The target is a DUF4258 domain-containing protein from Hyphomicrobiales.

Target sequence: MKDPGDIRVSDHAVLRYLERVVGLDVEALRGQIAATCARPQGAPCIRSQDARYLVRGRTVVTVLDGKTVPHFRVLVSLTRCRCGR

Starting minibinder: HLILRMIRFLEEFRRRVDSASSMGDFIAELMRSFGDEYADDFDDNIDEMGEEEGYRFRERIMNLLSDADYTKESAKEFIDNMIKVLERAKELQQ

Backbone model:
């Protein structure tokens, strides 16, 4: 038997713990993030005071703290390709 | 010279800004076309600048992509700042 560090916890399990045990209103947060990131044109990064949101298409794929800057190749990967130009 | 090729690539897109019909599509094409060829090289040049200067350039580039209302002026500013990275990288390599 390996030590307790071998137990793995899925992101889903962590999310449910926050929702059900801690009492965090996850759906309110989802709505808040969606509202913050709603833009007329798709931008690969949207910033607020405390966070930077990486967006691919219509999906927020991750959240960074306000001091983290991604490498250019990450920004390229988030930008949608358009056929014909 | 690789840096000069990257600058010429960006200058070609810079010349096309005023004739583009959609700035969103124009920036996406620029990012894909430049990125497919040069993304790793662009990142490598920033990595060679040192932590503080490299961070400031990465942050500026990211912030300019964060402006959702792409206009001709903001597209020009974005491209100009990408060129500034490369001109600074060239200066450091002499």
């Amino acid at each position: 038997m390996k030590d307790p560090g071998d137990i793995r916890v899925s992101d889903h399990a962590v999310l449910r713990y926050l929702e059900r045990v801690v009492g965090l209103d996850v759906e309110a947060l989802r709505g808040q993030i969606a509202a913050t990131c709603a833009r007329p044109q798709g931008a690969p990064c949207i910033r607020s005071q405390d966070a930077r949101y990486l967006v691919r298409g219509r999906t927020v794929v991750t959240v960074l703290d306000g001091k983290t800057v991604p490498h250019f190749r990450v920004l390229v990967s988030l930008t949608r390709c358009r056929c014909g130009r | 010279h690789l840096i000069l090729r990257m600058i010429r690539f960006l200058e070609e897109f810079r010349r096309r800004v005023d004739s583009a019909s959609s700035m969103g599509d124009f920036i996406a094409e620029l990012m894909r076309s430049f990125g497919d060829e040069y993304a790793d090289d662009f990142d490598d040049n920033i990595d060679e600048m040192g932590e503080e200067e490299g961070y400031r350039f990465r942050e500026r580039i990211m912030n300019l992509l964060s402006d959702a209302d792409y206009t001709k002026e903001s597209a020009k500013e974005f491209i100009d700042n990408m060129i500034k990275v490369l001109e600074r990288a060239k200066e450091l390599q002499q």

Every structure and effect described here is predicted by computer, not measured.

We begin with Y70K, in a binder loop where Tyr70 just grazes the target's Pro44. Computed binding stays about level. The lysine ends up near the target's Arg39, a like charge, at no apparent cost. The starting design remains the incumbent, the one to beat.

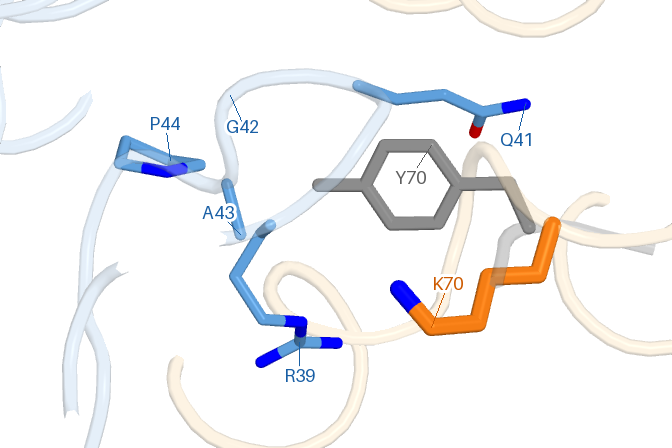
Y70K near the target's Arg39, Gln41 and Pro44, with the old side chain gray, the new one orange and target residues blue. These views use one predicted model apiece and draw its polar contacts as dashes; the text goes by what most predictions agree on, which may be fewer bonds.

Now take F42N. Phe42, in the binder's second helix, rests against the target's Phe72. This design is predicted to bind far worse, and the model cannot place it with confidence. A small polar amide is probably a poor substitute for a ring that shields another hydrophobic ring from water.

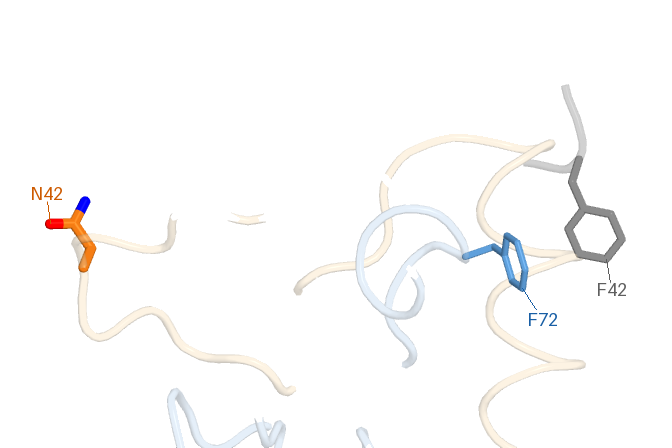
F42N beside the target's Phe72, with the variant laid onto the earlier design's pose.

The next design pairs D40E with R58Y. The binder's Asp40 forms a salt bridge with the target's Arg73, while Arg58, in the third helix, lies against the target's Val69 and His71. Computed binding goes down. Tyr58 keeps both of arginine's partners, but Glu40 only brushes Arg73. The lost salt bridge is a tempting explanation, though this design cannot separate the two substitutions.

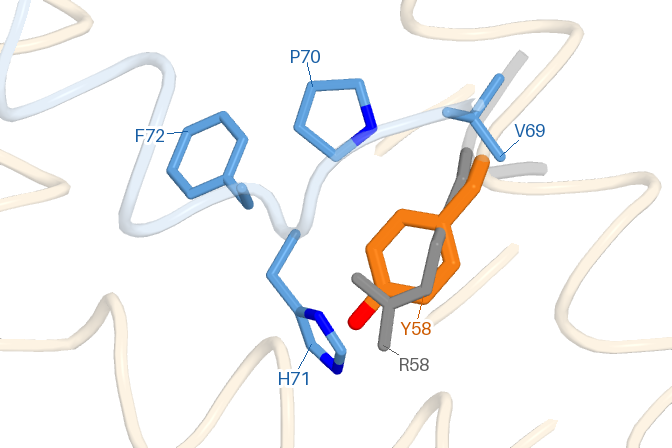
R58Y with the target's Val69, Pro70, His71 and Phe72.

What about A28Q? Ala28, in the binder's second helix, makes glancing contact with the target's Thr79 and Arg80. The prediction hardly moves. Glutamine skims the target's Gly42 and Thr79, apparently finding nothing firm to hold, and we keep the alanine.

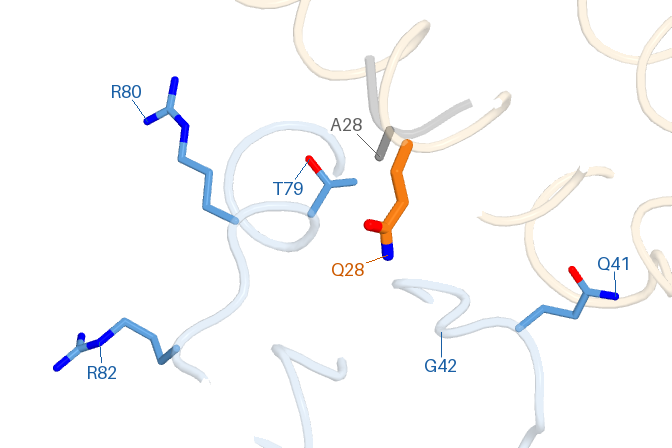
A28Q among the target's Gln41, Gly42, Thr79 and Arg80.

F42V and D43V come together. The binder's Phe42, remember, touches the target's Phe72. Its neighbor Asp43 nestles against the target's His71, Phe72 and Arg73, hydrogen-bonds to the backbone of the latter two, and makes a salt bridge with Arg73. The pair is expected to hurt badly, and no reliable pose emerges. Valine offers neither a ring nor a carboxylate, so either loss, or both, could be responsible.

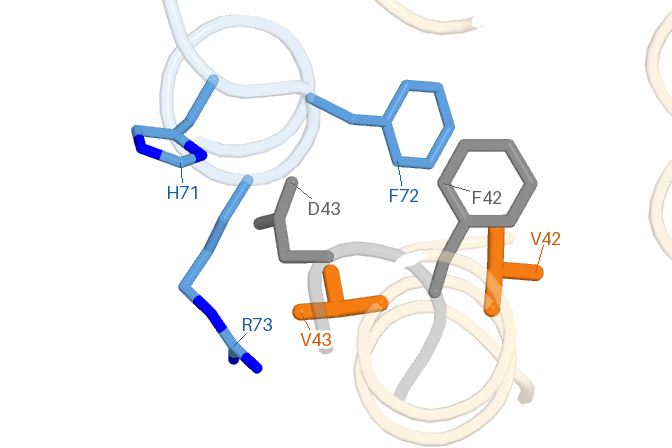
F42V and D43V with the target's His71, Phe72 and Arg73.

One turn back along that helix is A39E, where the binder's alanine sits against the target's Phe72 and Arg73. Computed binding is essentially unchanged. Glutamate keeps those contacts and adds a salt bridge to the target's Arg80. That ion pair may only repay the cost of taking its charges out of water. The incumbent stays.

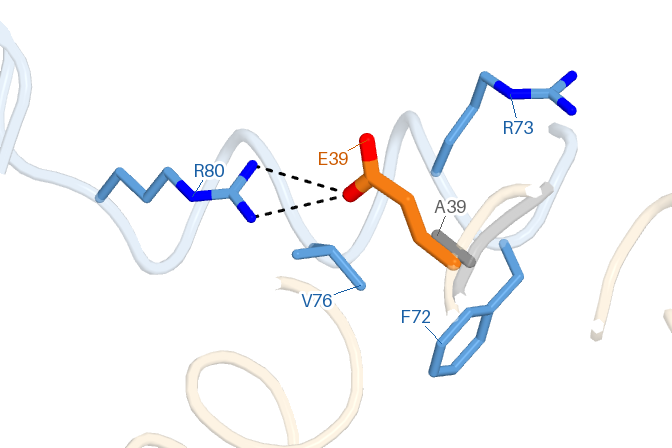
A39E with the target's Phe72, Arg73, Val76 and Arg80.

Next come two charge reversals, D43R and E59K. The binder's Asp43 holds the target's Arg73 and nearby backbone; Glu59, in the third helix, pairs with the target's Arg52 and touches Val69. Down goes computed binding, a long way, with no dependable pose to inspect. Both substitutions put a positive charge where an arginine had an acidic partner, so repulsion is plausible, though we cannot apportion it.

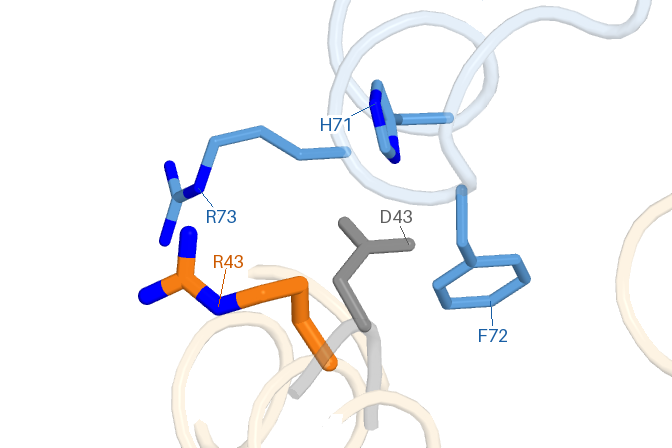
D43R facing the target's His71, Phe72 and Arg73.

Consider M62F. Met62, in the binder's third helix, contacts the target's Cys45, Arg52, Val69 and Pro70. This design is predicted to bind better. Phenylalanine keeps those partners and also reaches the target's Ile46, Arg47, Leu54 and Leu75, while the binder's Ser66 gains a hydrogen bond to the backbone of Arg47. The broad, rigid ring probably fills this largely hydrophobic pocket more fully than a flexible methionine. We have a new incumbent.

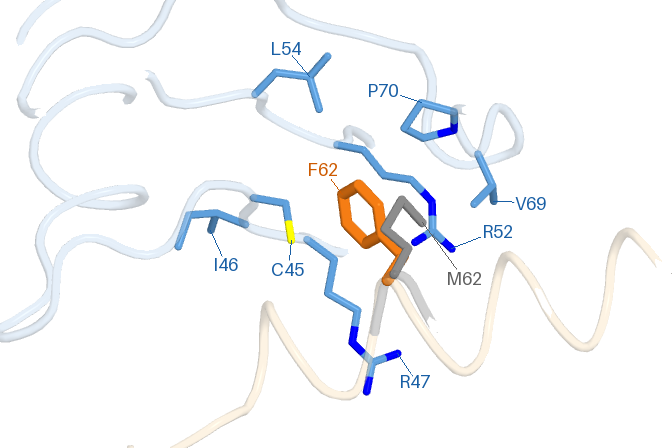
M62F amid the target's Cys45, Ile46, Arg47, Arg52, Leu54, Val69 and Pro70.

On that background we try F42M with I61Y. The binder's Phe42 leans on the target's Phe72, which Ile61, in the third helix, only just reaches. The combination is expected to hurt. Met42 still meets Phe72, and Tyr61 hydrogen-bonds to its backbone and touches the target's Leu75. But the binder's Phe62 loses the target's Leu54, Val69 and Leu75. Perhaps the tyrosine crowds it, or perhaps the ring at 42 is missed.

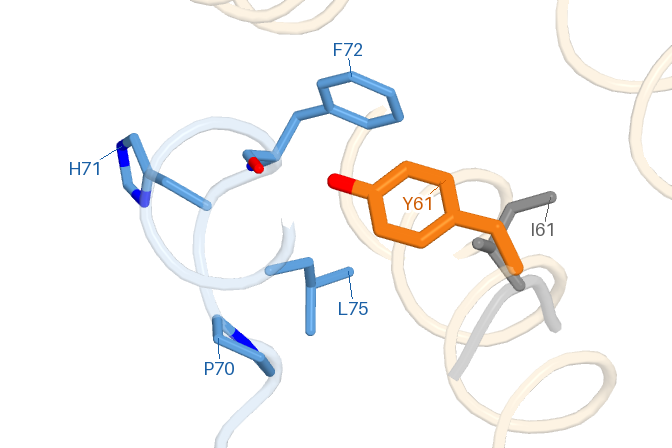
I61Y with the target's Pro70, His71, Phe72 and Leu75.

Turn to Y55N, in the binder's third helix. Tyr55 lies along the target's Lys67 and Val69 and hydrogen-bonds to the backbone of Lys67. Computed binding goes down. Asparagine makes no lasting contact with the target, and the binder's Phe62 slips away from the target's Leu54 and Val69. The shorter side chain likely cannot span the gap that tyrosine bridges.

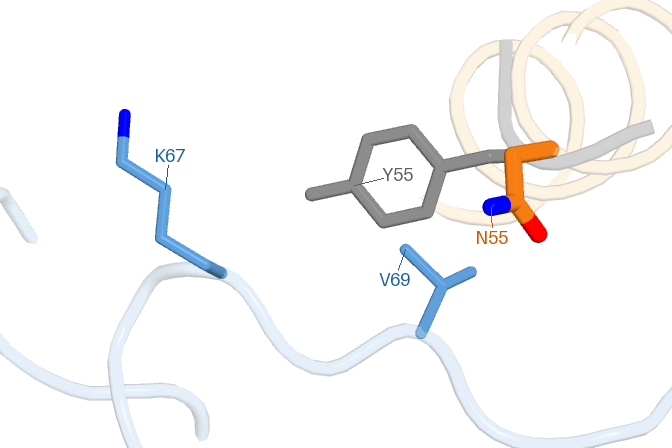
Y55N beside the target's Lys67 and Val69.

Now A20S and A28K, one in a binder loop and one in the second helix. In the incumbent, neither alanine touches the target consistently. Together they are expected to help. Ser20 stays clear of the target, Lys28 lightly brushes the target's Gln41 and Thr79, and the binder's Asp43 gains packing against the target's Arg73. These contacts do little to explain the gain, and neither substitution can claim it alone. Both go into the new incumbent.

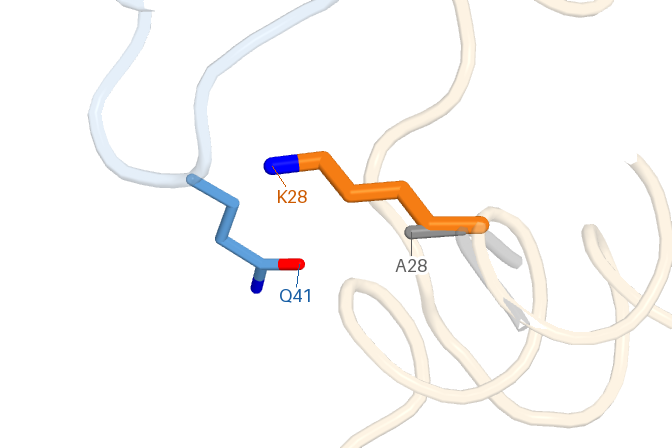
A28K near the target's Gln41.

A68E arrives with K72H. The binder's Ala68 is in a loop and its Lys72 in the fourth helix, neither in regular contact with the target. The design is predicted to bind worse. Glu68 reaches the target's Arg39, without a salt bridge, and His72 stays away. Meanwhile the binder's Asp47 loses a hydrogen bond to the target's His71, and Phe62 loses the target's Ile46, so a shift in seating may be the cause.

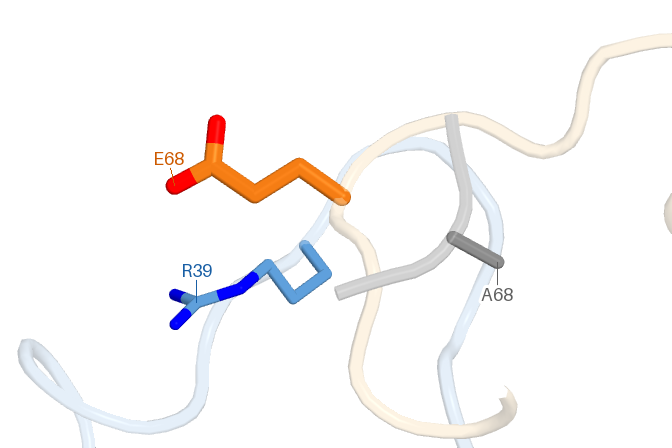
A68E near the target's Arg39, with the old binder laid onto the new pose.

Here are two tryptophans, R32W and S66W. The binder's Arg32, in the second helix, touches the target's Thr79 and hydrogen-bonds to its backbone. Ser66, in the third, fits against the target's Ile46 and Arg47, with a hydrogen bond to the Arg47 backbone. Computed binding goes down sharply. Trp32 settles on the target's Arg80 and Trp66 keeps its neighbors, but both hydrogen bonds vanish, and the binder's Phe62 loses the target's Ile46 and Leu75. The added bulk may prop the interface open.

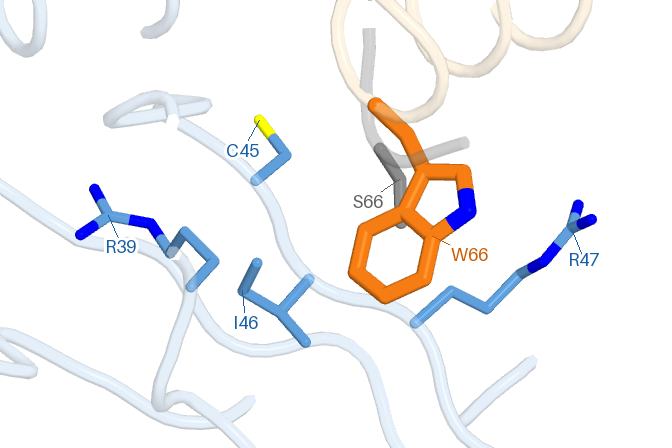
S66W with the target's Arg39, Cys45, Ile46 and Arg47.

G24N adds a side chain in the binder's second helix, where glycine passes lightly by the target's Gln41. The substitution is expected to hurt. Asparagine does press against Gln41, but the binder's Phe62 lets go of the target's Ile46 and Arg47, and the binder's Asp47 loses the target's His71. A contact gained at the rim may be disturbing better ones in the center.

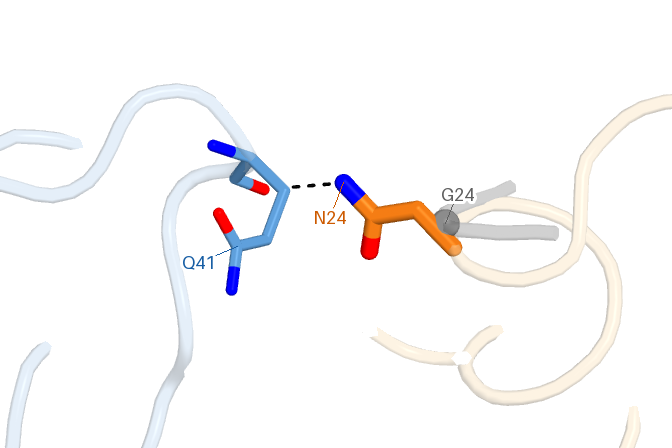
G24N beside the target's Gln41.

We return to A68E, now alone, replacing the binder's loop alanine that has no persistent target contact. Computed binding goes down, so this substitution is costly even without K72H. Glu68 scarcely reaches the target's Gln41, and once again the binder's Asp47 and Phe62 lose the target's His71 and Ile46, respectively. The repeated pattern suggests an indirect effect on how the binder sits.

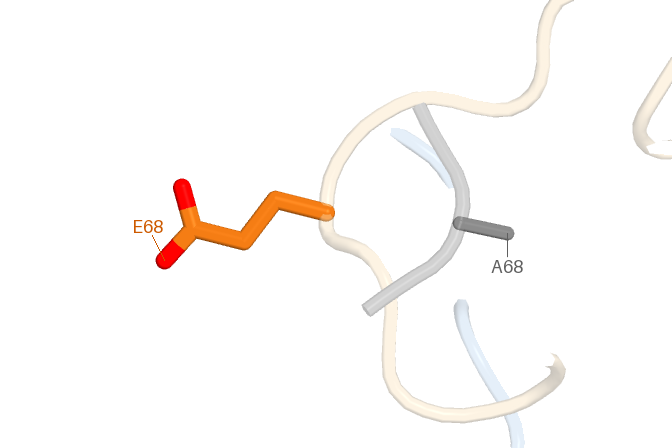
A68E, with the old binder laid onto the new pose and no target residue close enough to draw.

D40E also gets a design of its own. The binder's Asp40 is still paired with the target's Arg73. Predicted binding holds steady. Glutamate drops out of contact, so this salt bridge appears dispensable. That points toward R58Y as the trouble in the earlier pair, although the background has since changed. We stay with the incumbent.

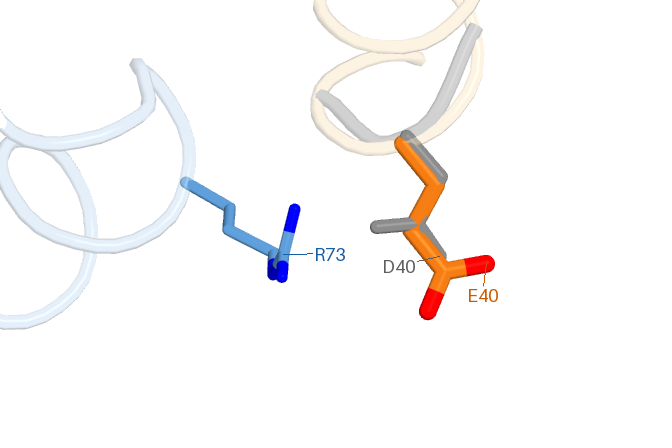
D40E near the target's Arg73.

With R32L we revisit the binder's arginine that hydrogen-bonds to the backbone of the target's Thr79. The design is predicted to bind about as well as the incumbent, and is not adopted. Leucine gives up the hydrogen bond but lies against the target's Thr79 and Arg80, perhaps an even trade. That casts some suspicion on S66W in the tryptophan pair, though leucine is much smaller than tryptophan.

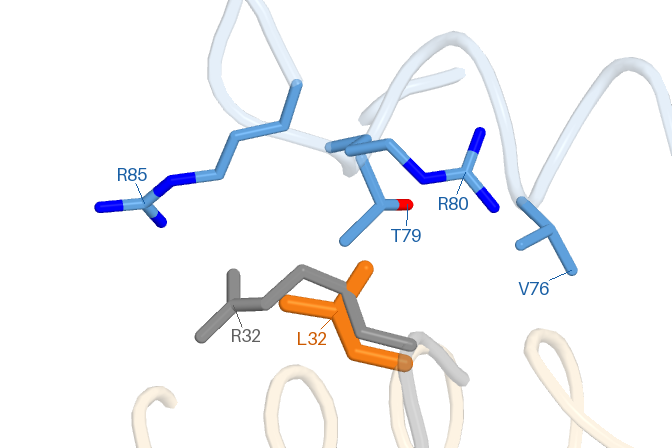
R32L with the target's Val76, Thr79, Arg80 and Arg85.

Take N63D with K90R. Asn63, in the binder's third helix, touches the target's Arg47 and hydrogen-bonds to Arg52; Lys90, in the fourth, is off the interface. There is little change in computed binding. Asp63 makes salt bridges with both target arginines, but the binder's Asp67 loses its own bridge to Arg47, and Arg90 remains out of contact. The acids may simply be competing for one partner. The incumbent stands.

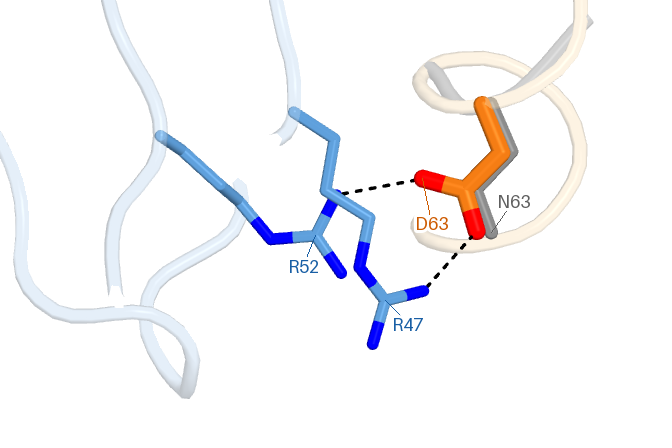
N63D with the target's Arg47 and Arg52.

Y70L brings us back to the binder's loop tyrosine, which in the incumbent rests on the target's Gln41. This one is predicted to bind worse. Leucine makes only faint contact with Gln41. Lysine was tolerated here when the tyrosine was hardly engaged, so the ring may matter only now that it has a partner.

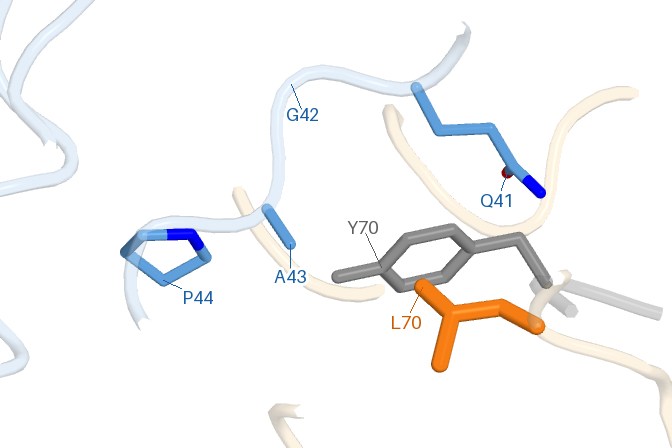
Y70L with the target's Gln41, Gly42, Ala43 and Pro44.

The best design overall therefore carries M62F, A20S and A28K. It has a confidently modelled interface and is predicted to bind far better than the starting design.

Final sequence: HLILRMIRFLEEFRRRVDSSSSMGDFIKELMRSFGDEYADDFDDNIDEMGEEEGYRFRERIFNLLSDADYTKESAKEFIDNMIKVLERAKELQQ

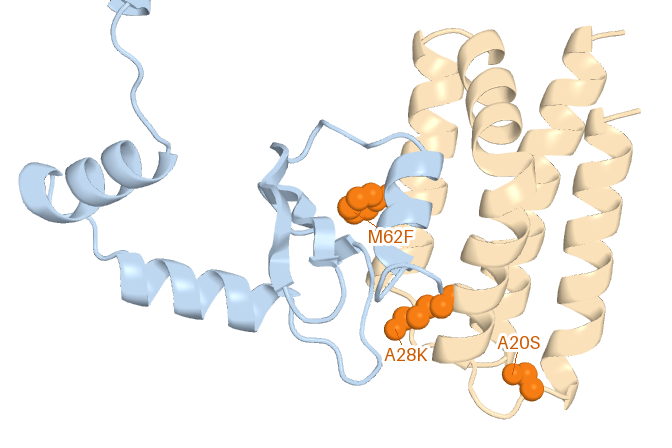
The final complex, with the target pale blue, the binder pale orange and the side chains that differ from the start as orange spheres.

So what does this target want? The predictions favor a hydrophobic center with two aromatic anchors. The binder's Phe62 fills the pocket lined by the target's Cys45, Ile46, Val69, Pro70 and Leu75. The binder's Phe42 covers the target's Phe72, alongside Met31, Phe34 and Met82, three binder residues that go untested. Toward the edges, the predictions favor tyrosine at binder position 55, reaching the target's Lys67 and Val69, and at 70, against the target's Gln41.

Around that center, they favor keeping the binder's Asp43 on the target's Arg73 and neighboring backbone, Glu59 opposite the target's Arg52, Arg58 over the target's Val69 and His71, and a small hydrogen-bonding serine at 66. The evidence for those four comes only from paired substitutions. Ser20 and Lys28 are favored together, for reasons that remain unclear, while binder positions 32, 39, 40 and 63 tolerate some change.

What should we avoid? The predictions go against shrinking the aromatics at binder positions 42 and 55, reversing the acids that face target arginines, and adding bulk at 24 or glutamate at 68. Large rings at 61 and 66 are suspect too. Extra salt bridges bring no computed gain here, and several designs that add a contact while loosening Phe62 fare worse. Above all, the predictions favor keeping that ring well seated.